# Reading an antibody interface with quinolinate synthase

The target is quinolinate synthase from Pseudomonadota, possibly a single domain of it: MKTLKQQHEEYLARVKAKGAKTLTFVTPCCGKTVEDMAAHAGETWDTLATCPHCETIYWKVATDSEIVATIPDKAA

The starting antibody Fv, with heavy (HC) and light (LC) chains each numbered sequentially: VH: EVQLVQSGAEVKKPGESLKISCKGSGYPFRIAVESWVRQMPGKGLEWMGFILPKRRRANYAPSFQGQVTISADKSISTAYLQWSSLKASDTAMYYCARHAVDLHGFHLDSWGQGTLVTVSS VL: DIQMTQSPSSLSASVGDRVTITCRASQSIGFNVAWYQQKPGKAPKLLIYADFDLESGVPSRFSGSGSGTDFTLTISSLQPEDFATYYCQQGKSGRLTFGQGTKVEIK

Co-folded model of the target and the binder:
Amino acid sequence: MKTLKQQHEEYLARVKAKGAKTLTFVTPCCGKTVEDMAAHAGETWDTLATCPHCETIYWKVATDSEIVATIPDKAA
Amino acid sequence: EVQLVQSGAEVKKPGESLKISCKGSGYPFRIAVESWVRQMPGKGLEWMGFILPKRRRANYAPSFQGQVTISADKSISTAYLQWSSLKASDTAMYYCARHAVDLHGFHLDSWGQGTLVTVSS
Amino acid sequence: DIQMTQSPSSLSASVGDRVTITCRASQSIGFNVAWYQQKPGKAPKLLIYADFDLESGVPSRFSGSGSGTDFTLTISSLQPEDFATYYCQQGKSGRLTFGQGTKVEIK
């Protein structure tokens, strides 16, 4: 069974082989730098995603110039 | 191994309340994401919403906002789907499913067996 | 919300046929599509995630491709156990949307 980090590394290799632009961001949970695919120009890609280092779930928003991840708020 | 076990089939009348359950095991339920999916007889899959048990936060699809309540009790690893007043049109199969631990998307890798809810006079 | 339009809504095929099902998103969603198989009376089963990654235990005759708005699921050589309904799904903004389904039937 592959770790999330291994799965992420394989994903990056595939998208880079297809010529995708990548960006880096700092995770909001554990402060690690993560590389990921940039969105296409004029598009915004957002989803729930899991940190490959600590498995915390965050919102990830990508544009063609930056990726920002934030912790879903709020506790009740 | 991941398991999602749902409460049994229900036969109800219009206007009655109902709360169905989904118990998760084999994974850390507290920090996971659980979704509910409706399938009306002979129809496709409709996502209803999810619950983040750690945050006690539910997010709903627009057509289900205000129509149902999604909740969880993390002390017993259980998610719930609840109606205050059932309608005949609520007759459907209801699945719970776990959001995958994944970097790239929001997809459902483990599903409960389903709970059939029948609402008829 | 993002709409997912599957085509065809149904198809008839023979064992051994190559089957292609398409799904179109109303806006670009990148590498965010999953594919599910559902047999009558059973819960859906995840086949493909992140557009083309196979879920564990899924036969290699299933493959996914596409990006942006256009995505495909391919079964390279249809087997008797593959007659089922297939759904695509996207999860942008934490809101899942399923395609309407494609029923694959015996010819």
């Amino acid at each position: 069974m592959k770790t999330l980090k291994q799965q992420h590394e394989e994903y990056l290799a595939r998208v880079k082989a297809k010529g995708a632009k990548t960006l880096t961001f700092v995770t909001p949970c554990c402060g690690k730098t993560v590389e990921d695919m940039a969105a296409h120009a004029g598009e915004t890609w957002d989803t729930l995603a899991t940190c490959p280092h600590c498995e915390t779930i965050y919102w990830k928003v990508a544009t063609d110039s930056e990726i920002v991840a934030t912790i879903p708020d709020k506790a009740a | 191994e991941v398991q999602l076990v749902q409460s049994g089939a229900e036969v109800k009348k219009p206007g009655e309340s109902l709360k169905i359950s989904c118990k998760g095991s084999g994974y850390p339920f507290r920090i996971a994401v659980e979704s509910w999916v409706r399938q009306m007889p002979g129809k496709g899959l409709e996502w209803m919403g999810f619950i983040l048990p750690k945050r006690r936060r539910a997010n709903y699809a627009p057509s289900f906002q205000g129509q149902v309540t999604i909740s969880a009790d993390k002390s017993i690893s259980t998610a719930y789907l609840q109606w205050s007043s059932l309608k005949a049109s609520d007759t459907a199969m209801y699945y719970c499913a776990r959001h995958a631990v994944d970097l790239h998307g929001f997809h459902l890798d483990s599903w409960g067996q389903g709970t059939l809810v029948t609402v008829s006079s | 919300d993002i709409q997912m339009t599957q085509s065809p809504s149904s198809l008839s095929a023979s064992v051994g046929d190559r089957v292609t099902i398409t799904c179109r998103a109303s806006q670009s969603i990148g590498f965010n599509v999953a594919w599910y198989q559902q047999k009558p009376g059973k819960a859906p089963k995840l086949l493909i995630y992140a557009d083309f990654d196979l879920e564990s235990g899924v036969p290699s005759r299933f493959s996914g491709s596409g990006s942006g708005t256009d995505f495909t699921l391919t079964i390279s050589s249809l087997q008797p156990e593959d007659f089922a309904t297939y759904y695509c799904q996207q999860g942008k903004s934490g809101r899942l949307t399923f395609g309407q389904g494609t029923k694959v039937e015996i010819k």

Every complex here is a computed model, and every binding outcome is a prediction rather than a measurement.

## The CDR3 loops and LC CDR1

Q: What happens on mutating HC leucine 103 to phenylalanine and LC serine 93 to threonine?

A: The variant outperforms the starting design in silico and becomes the incumbent. HC Phe103 keeps leucine's packing against target His8 and backbone hydrogen bond to target Lys60, but leaves target Pro52. LC Thr93 gives up hydrogen bonding to target Asp46, while LC Ser28 gains bonds to target His40 and Glu43. Neither mutation can be credited alone.

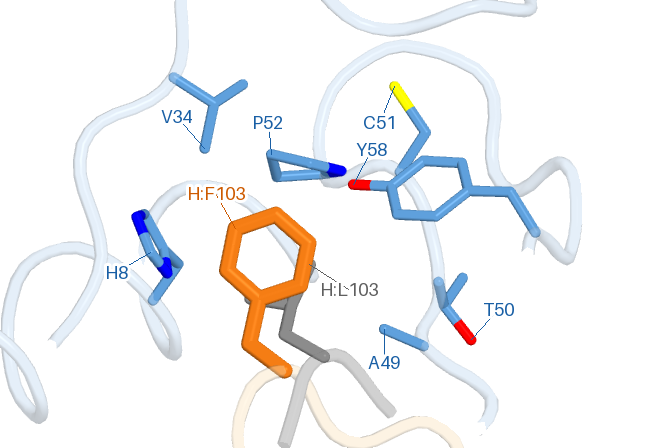
HC leucine 103 (gray) to phenylalanine (orange), with target residues including His8, Thr50 and Pro52 in blue. The close-ups each come from a single predicted structure, whose polar contacts are dashed; the discussion ignores those that don't recur across predictions.

Q: How about HC phenylalanine 106 to tryptophan with LC glycine 30 to serine?

A: This pair is predicted to be severely damaging. In the incumbent, HC Phe106 rests on target Leu48, and LC Gly30 grazes target Met37 and Trp45. The variant cannot be placed reliably on the target, so crowding by the larger side chains is only a guess.

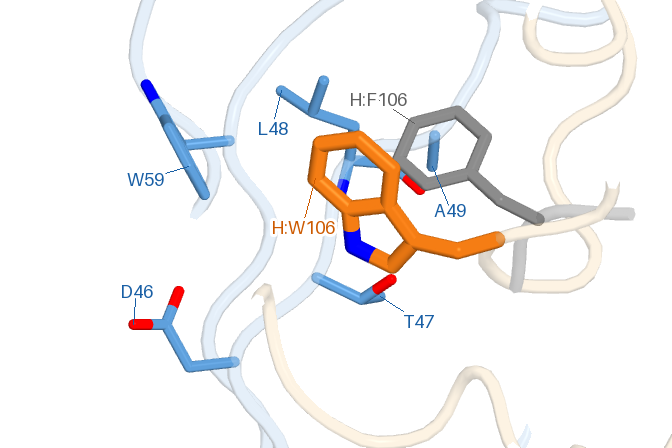
HC phenylalanine 106 to tryptophan, near target Leu48 and Trp59.

Q: What does LC lysine 92 to glutamine do by itself?

A: It comes out ahead in the prediction and is kept. Both side chains lie against target Trp45, but lysine also puts a positive charge near target Lys60. Neutral glutamine probably relieves that repulsion while preserving the packing.

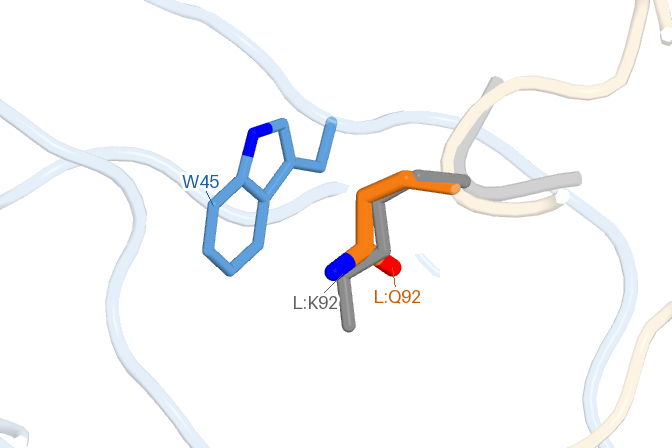
LC lysine 92 to glutamine, beside target Trp45.

Q: What follows from HC phenylalanine 103 to glycine, LC isoleucine 29 to threonine and LC glycine 91 to proline?

A: The variant underperforms badly in silico. HC Gly103 has no side chain to replace the ring against target His8 and Asp36. LC Thr29 loses a faint contact with target Trp45, though LC Pro91 gains a backbone hydrogen bond to target Thr47. Lost packing is a plausible cause, but any of the mutations could also reshape its loop.

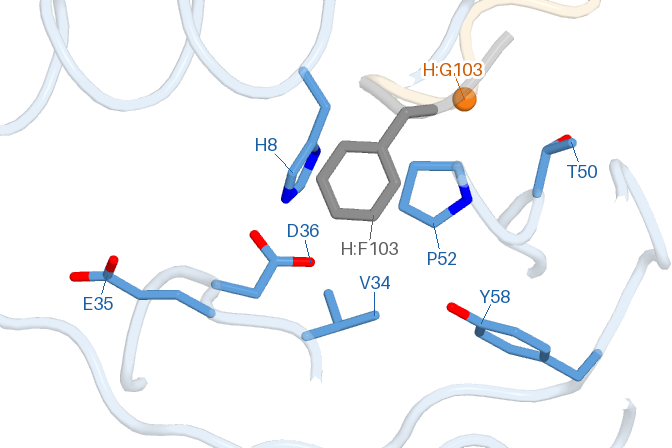
HC phenylalanine 103 to glycine, with target His8, Asp36 and Thr50.

Q: Does LC serine 28 to asparagine matter?

A: The prediction hardly moves, and the incumbent stays. Like serine, asparagine touches and hydrogen-bonds to target His40. Its backbone keeps the bond to target Trp45 and loses that to Glu43, which therefore seems dispensable.

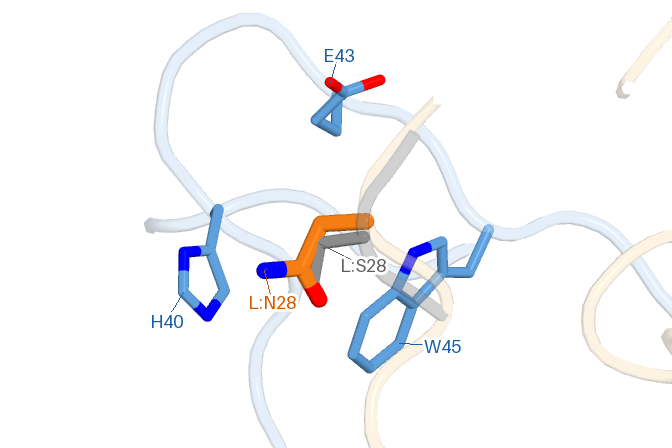
LC serine 28 to asparagine, among target His40, Glu43 and Trp45.

Q: And LC serine 28 to glycine, combined with HC phenylalanine 103 to leucine?

A: These are predicted to be tolerated, but are not carried forward. LC Gly28 releases target His40 and retains its backbone bonds. HC Leu103 still meets target His8, exchanging Asp36 for Thr50 and Pro52. Unless opposing effects cancel, leucine fills this site about as well as phenylalanine.

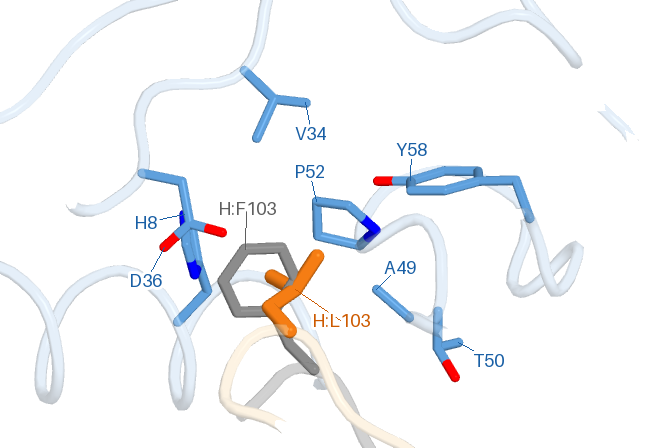
HC phenylalanine 103 to leucine, with target His8, Asp36, Thr50 and Pro52.

## The target's strands and helical face

Q: How does a variant fare with HC arginine 57 to phenylalanine, HC alanine 58 to threonine and LC phenylalanine 31 to leucine?

A: It is predicted to be advantageous, and all three mutations enter the incumbent. In CDR2, HC Arg57 hydrogen-bonds to the backbone of target Asp73 and touches Ala76. Phenylalanine instead settles against target Leu48, Trp59 and Pro72, a nonpolar patch that should suit an aromatic ring. HC position 58 makes no lasting contact either way. LC Leu31 stays on the target helix at Tyr11, Val15 and Lys18, but loses target Met37 and a backbone bond to Tyr11.

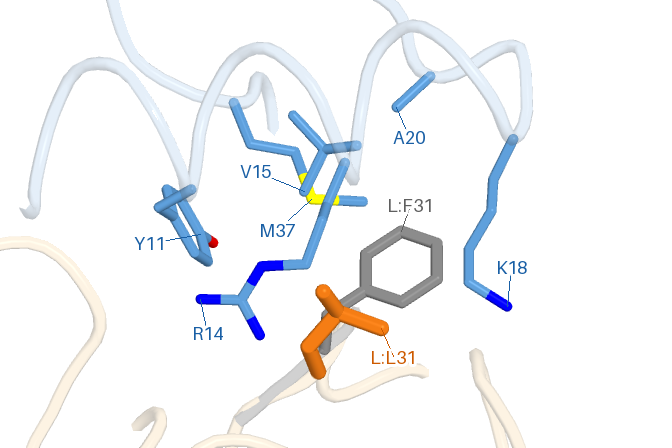
LC phenylalanine 31 to leucine, with target Tyr11, Val15, Lys18 and Met37.

Q: What comes of LC phenylalanine 52 to isoleucine and LC glycine 94 to arginine?

A: The variant draws level in silico, so the incumbent remains. Either residue at LC position 52 leans on target Arg14. LC Arg94 keeps its backbone bond with target Asp46, adds a salt bridge to it and reaches target Trp59. However, LC Arg95 loses its own bridge to that aspartate and HC Phe57 leaves target Leu48, so gains and losses may cancel.

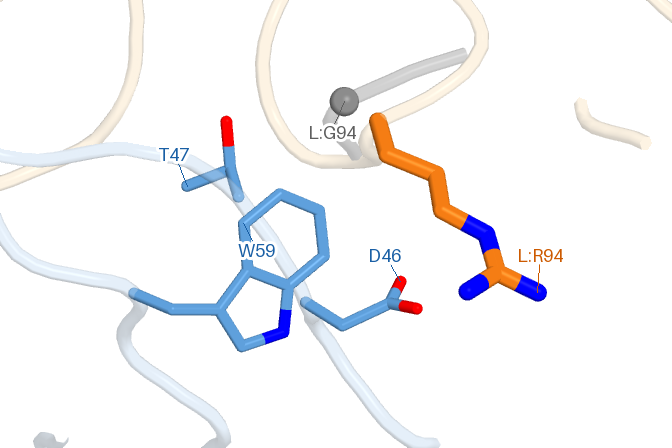
LC glycine 94 to arginine, near target Asp46, Thr47 and Trp59.

Q: Where do HC phenylalanine 57 to leucine and HC aspartate 102 to leucine lead?

A: This variant comes out behind in the prediction. HC Leu57 holds target Pro72 but no longer reaches Leu48 or Trp59. HC Leu102 forms a backbone bond with target Thr50, which the aspartate only brushes. Poorer coverage of the nonpolar patch is a reasonable explanation, though neither mutation is tested alone.

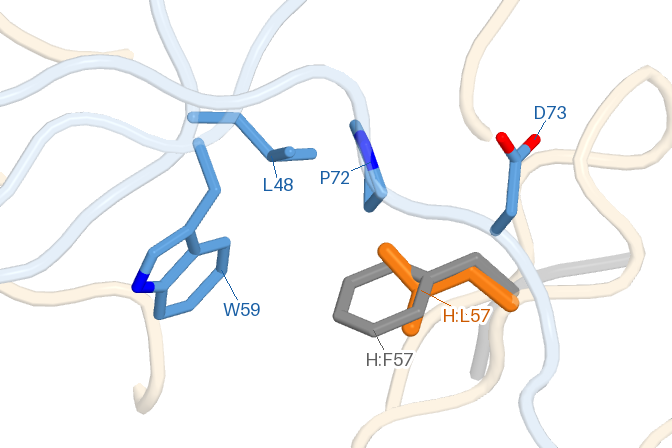
HC phenylalanine 57 to leucine, with target Leu48, Trp59 and Pro72.

Q: What about HC arginine 55 to asparagine, HC phenylalanine 106 to leucine and LC threonine 93 to asparagine?

A: Together they are predicted to be highly damaging. HC Asn55 trades packing along target Ile71 and Pro72 for a hydrogen bond to the Pro72 backbone. HC Leu106 still touches target Leu48, although HC Phe57 loses it, and LC Asn93 gains backbone bonding with target Asp46. New hydrogen bonds must displace water, so they may not repay the lost packing.

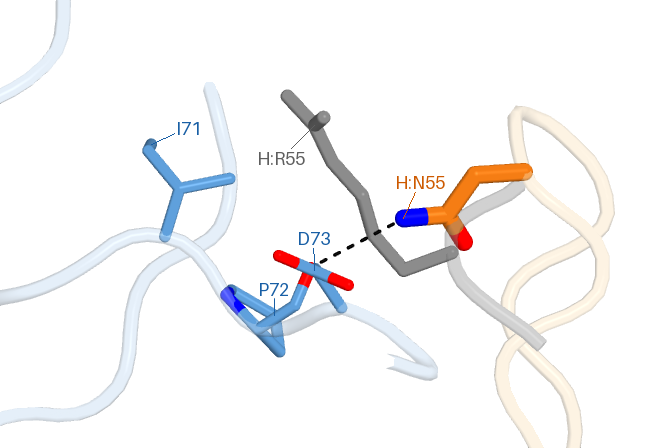
HC arginine 55 to asparagine, beside target Ile71, Pro72 and Asp73.

Q: How do HC aspartate 102 to threonine and LC glutamine 92 to arginine compare with the incumbent?

A: They underperform in silico. HC Thr102 gains a backbone bond to target Thr50 as HC Val101 loses its own. LC Arg92 stays against target Trp45 and hydrogen-bonds to target Tyr11. It also restores positive charge where lysine was disfavored, a possible cause that this pairing cannot confirm.

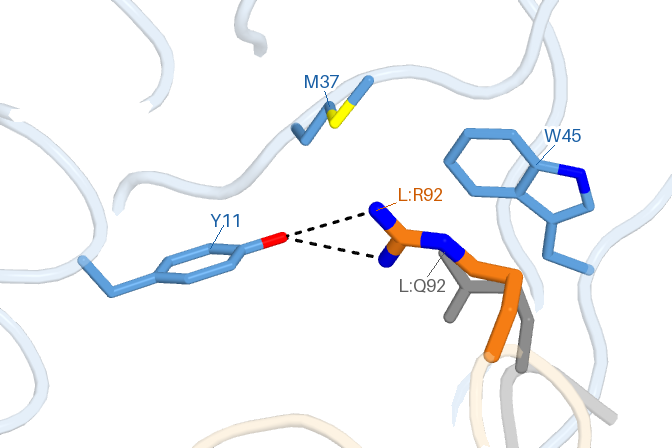
LC glutamine 92 to arginine, with target Tyr11, Met37 and Trp45.

Q: What does reverting LC leucine 31 to phenylalanine show?

A: The predicted outcome is essentially unchanged, and leucine stays. The ring recovers target Met37 and the backbone bond to target Tyr11 returns, without evident benefit. The earlier three-mutation gain therefore probably comes from the HC pair, of which only Phe57 steadily contacts the target.

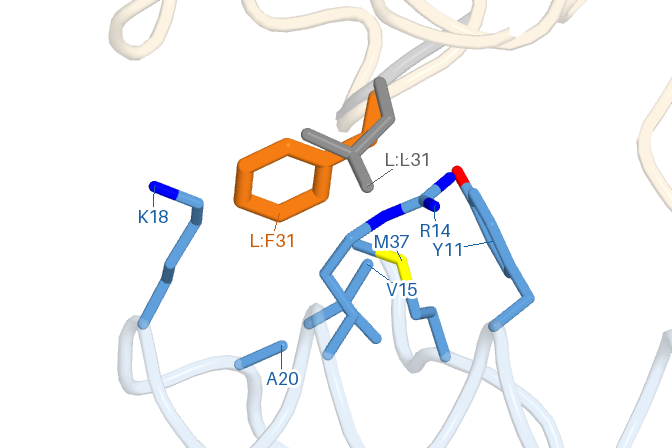
LC leucine 31 to phenylalanine, with target Tyr11, Val15, Lys18 and Met37.

## Around target Ile57, Leu48 and Met37

Q: What is the effect of HC isoleucine 31 to alanine?

A: It is predicted to be tolerated, with no gain, and is not adopted. Both versions of this CDR1 residue merely skim target Ile57, so there seems little to lose.

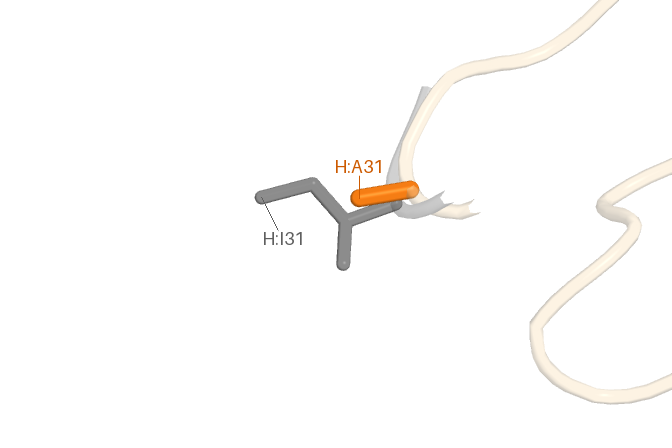
HC isoleucine 31 to alanine, with no target residue near enough to draw.

Q: How does HC phenylalanine 106 to methionine fare alongside LC glycine 30 to valine?

A: The pair comes out ahead in the prediction and joins the incumbent. HC Met106 maintains the contact with target Leu48. LC Val30 now sits against target Met37, as does HC His104. LC Gln27 gains a hydrogen bond to target Glu43, while LC Ser28 loses contacts with target His40 and Trp45. Better burial of target Met37 may help, as may the flexibility of HC Met106.

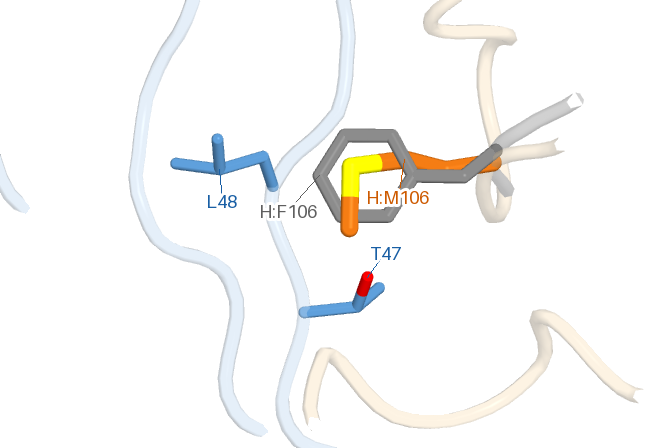
HC phenylalanine 106 to methionine, beside target Thr47 and Leu48.

Q: What results from HC phenylalanine 50 to methionine, HC phenylalanine 103 to isoleucine and LC valine 30 to serine?

A: The combination is predicted to be damaging. HC Met50 and LC Ser30 still touch target Leu48 and Met37, respectively. HC Ile103 loses target Tyr11 and the backbone bond to target Lys60, and HC Val101 lets go of the target strand from Leu48 to Thr50. A shifted HC CDR3 could be responsible, as could polar serine facing a nonpolar partner.

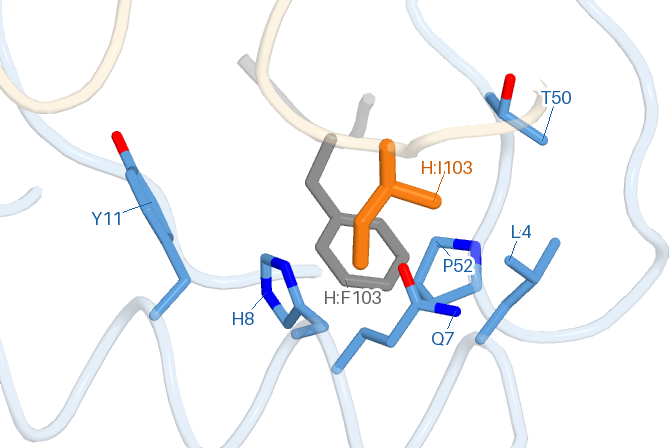
HC phenylalanine 103 to isoleucine, among target Leu4, Gln7, His8, Tyr11 and Pro52.

Q: Does HC leucine 52 to tyrosine make a difference?

A: It ties with the incumbent in silico and is set aside. Tyrosine presses on target Ile57 and Pro72, which leucine scarcely reaches, and HC Arg55 gains a bond to that proline's backbone. The contacts do not explain the lack of benefit.

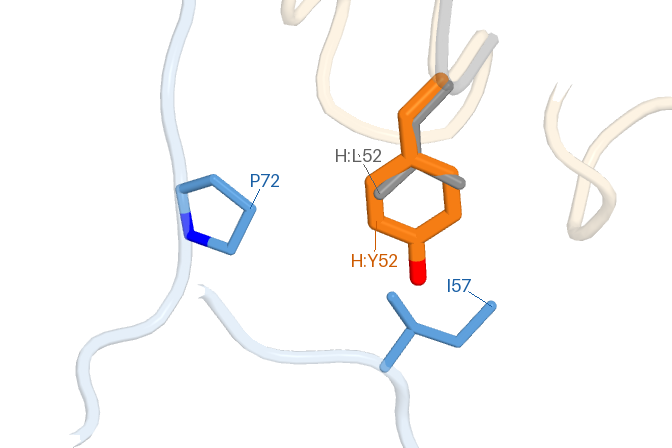
HC leucine 52 to tyrosine, with target Ile57 and Pro72.

Q: And HC valine 33 to isoleucine with HC phenylalanine 50 to tryptophan?

A: The variant falls behind in the prediction. Both positions keep target Leu48, with HC Ile33 adding target Ile57 and HC Trp50 adding target Trp59. Meanwhile HC Arg55 loses its salt bridge to target Asp73, suggesting that the extra bulk disturbs the neighboring fit.

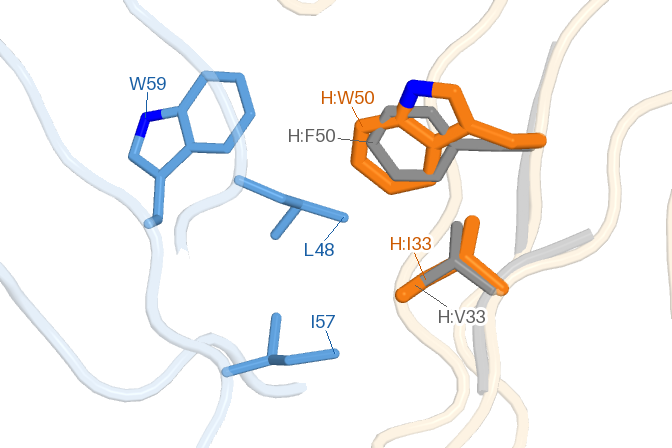
HC valine 33 to isoleucine and HC phenylalanine 50 to tryptophan, with target Leu48, Ile57 and Trp59.

## The whole interface

The best design is the incumbent carrying HC Phe57, Thr58, Phe103 and Met106 with LC Val30, Leu31, Gln92 and Thr93. It far outperforms the starting design in silico, and its interface is modeled with confidence.

Its sequence is: VH: EVQLVQSGAEVKKPGESLKISCKGSGYPFRIAVESWVRQMPGKGLEWMGFILPKRRFTNYAPSFQGQVTISADKSISTAYLQWSSLKASDTAMYYCARHAVDFHGMHLDSWGQGTLVTVSS VL: DIQMTQSPSSLSASVGDRVTITCRASQSIVLNVAWYQQKPGKAPKLLIYADFDLESGVPSRFSGSGSGTDFTLTISSLQPEDFATYYCQQGQTGRLTFGQGTKVEIK

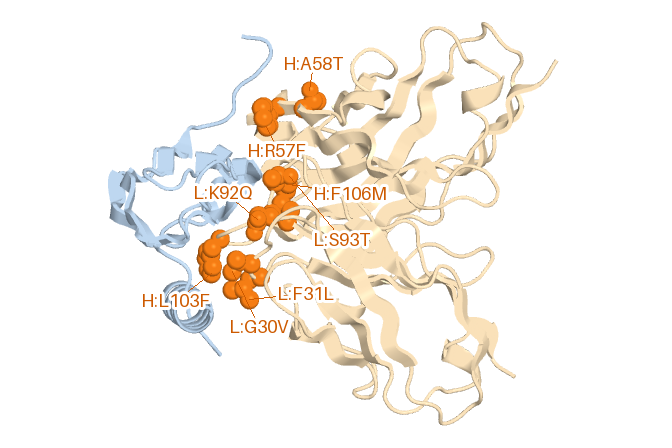
The final complex, with the target pale blue, the binder pale orange and side chains that differ from the start as orange spheres.

The predictions favor nonpolar cover over target Leu48, supplied by HC Val33, Phe50, Val101 and Met106, with an aromatic ring at HC position 57 extending to target Trp59 and Pro72. Against the target helix, phenylalanine or leucine appears to suit both HC position 103 and LC position 31. Neutral glutamine is preferred at LC position 92, beside target Trp45, and valine at LC position 30, on target Met37, is favored together with HC Met106.

Polar contacts frame this packing. HC Asp102 and LC Gly94 pair backbone to backbone with target Thr50 and Asp46, respectively. Salt bridges join HC Arg55 to target Asp73, LC Asp53 to target Arg14, and LC Arg95 to target Asp46.

The predictions argue against positive charge at LC position 92. Less certainly, because these mutations come in combinations, they disfavor glycine or isoleucine at HC 103, tryptophan or leucine at HC 106, smaller side chains at HC 55 and 57, replacing HC Asp102, enlarging HC 33 and 50 together, and serine at LC 30. Added contacts alone do not reliably improve predicted binding, especially when they displace existing ones.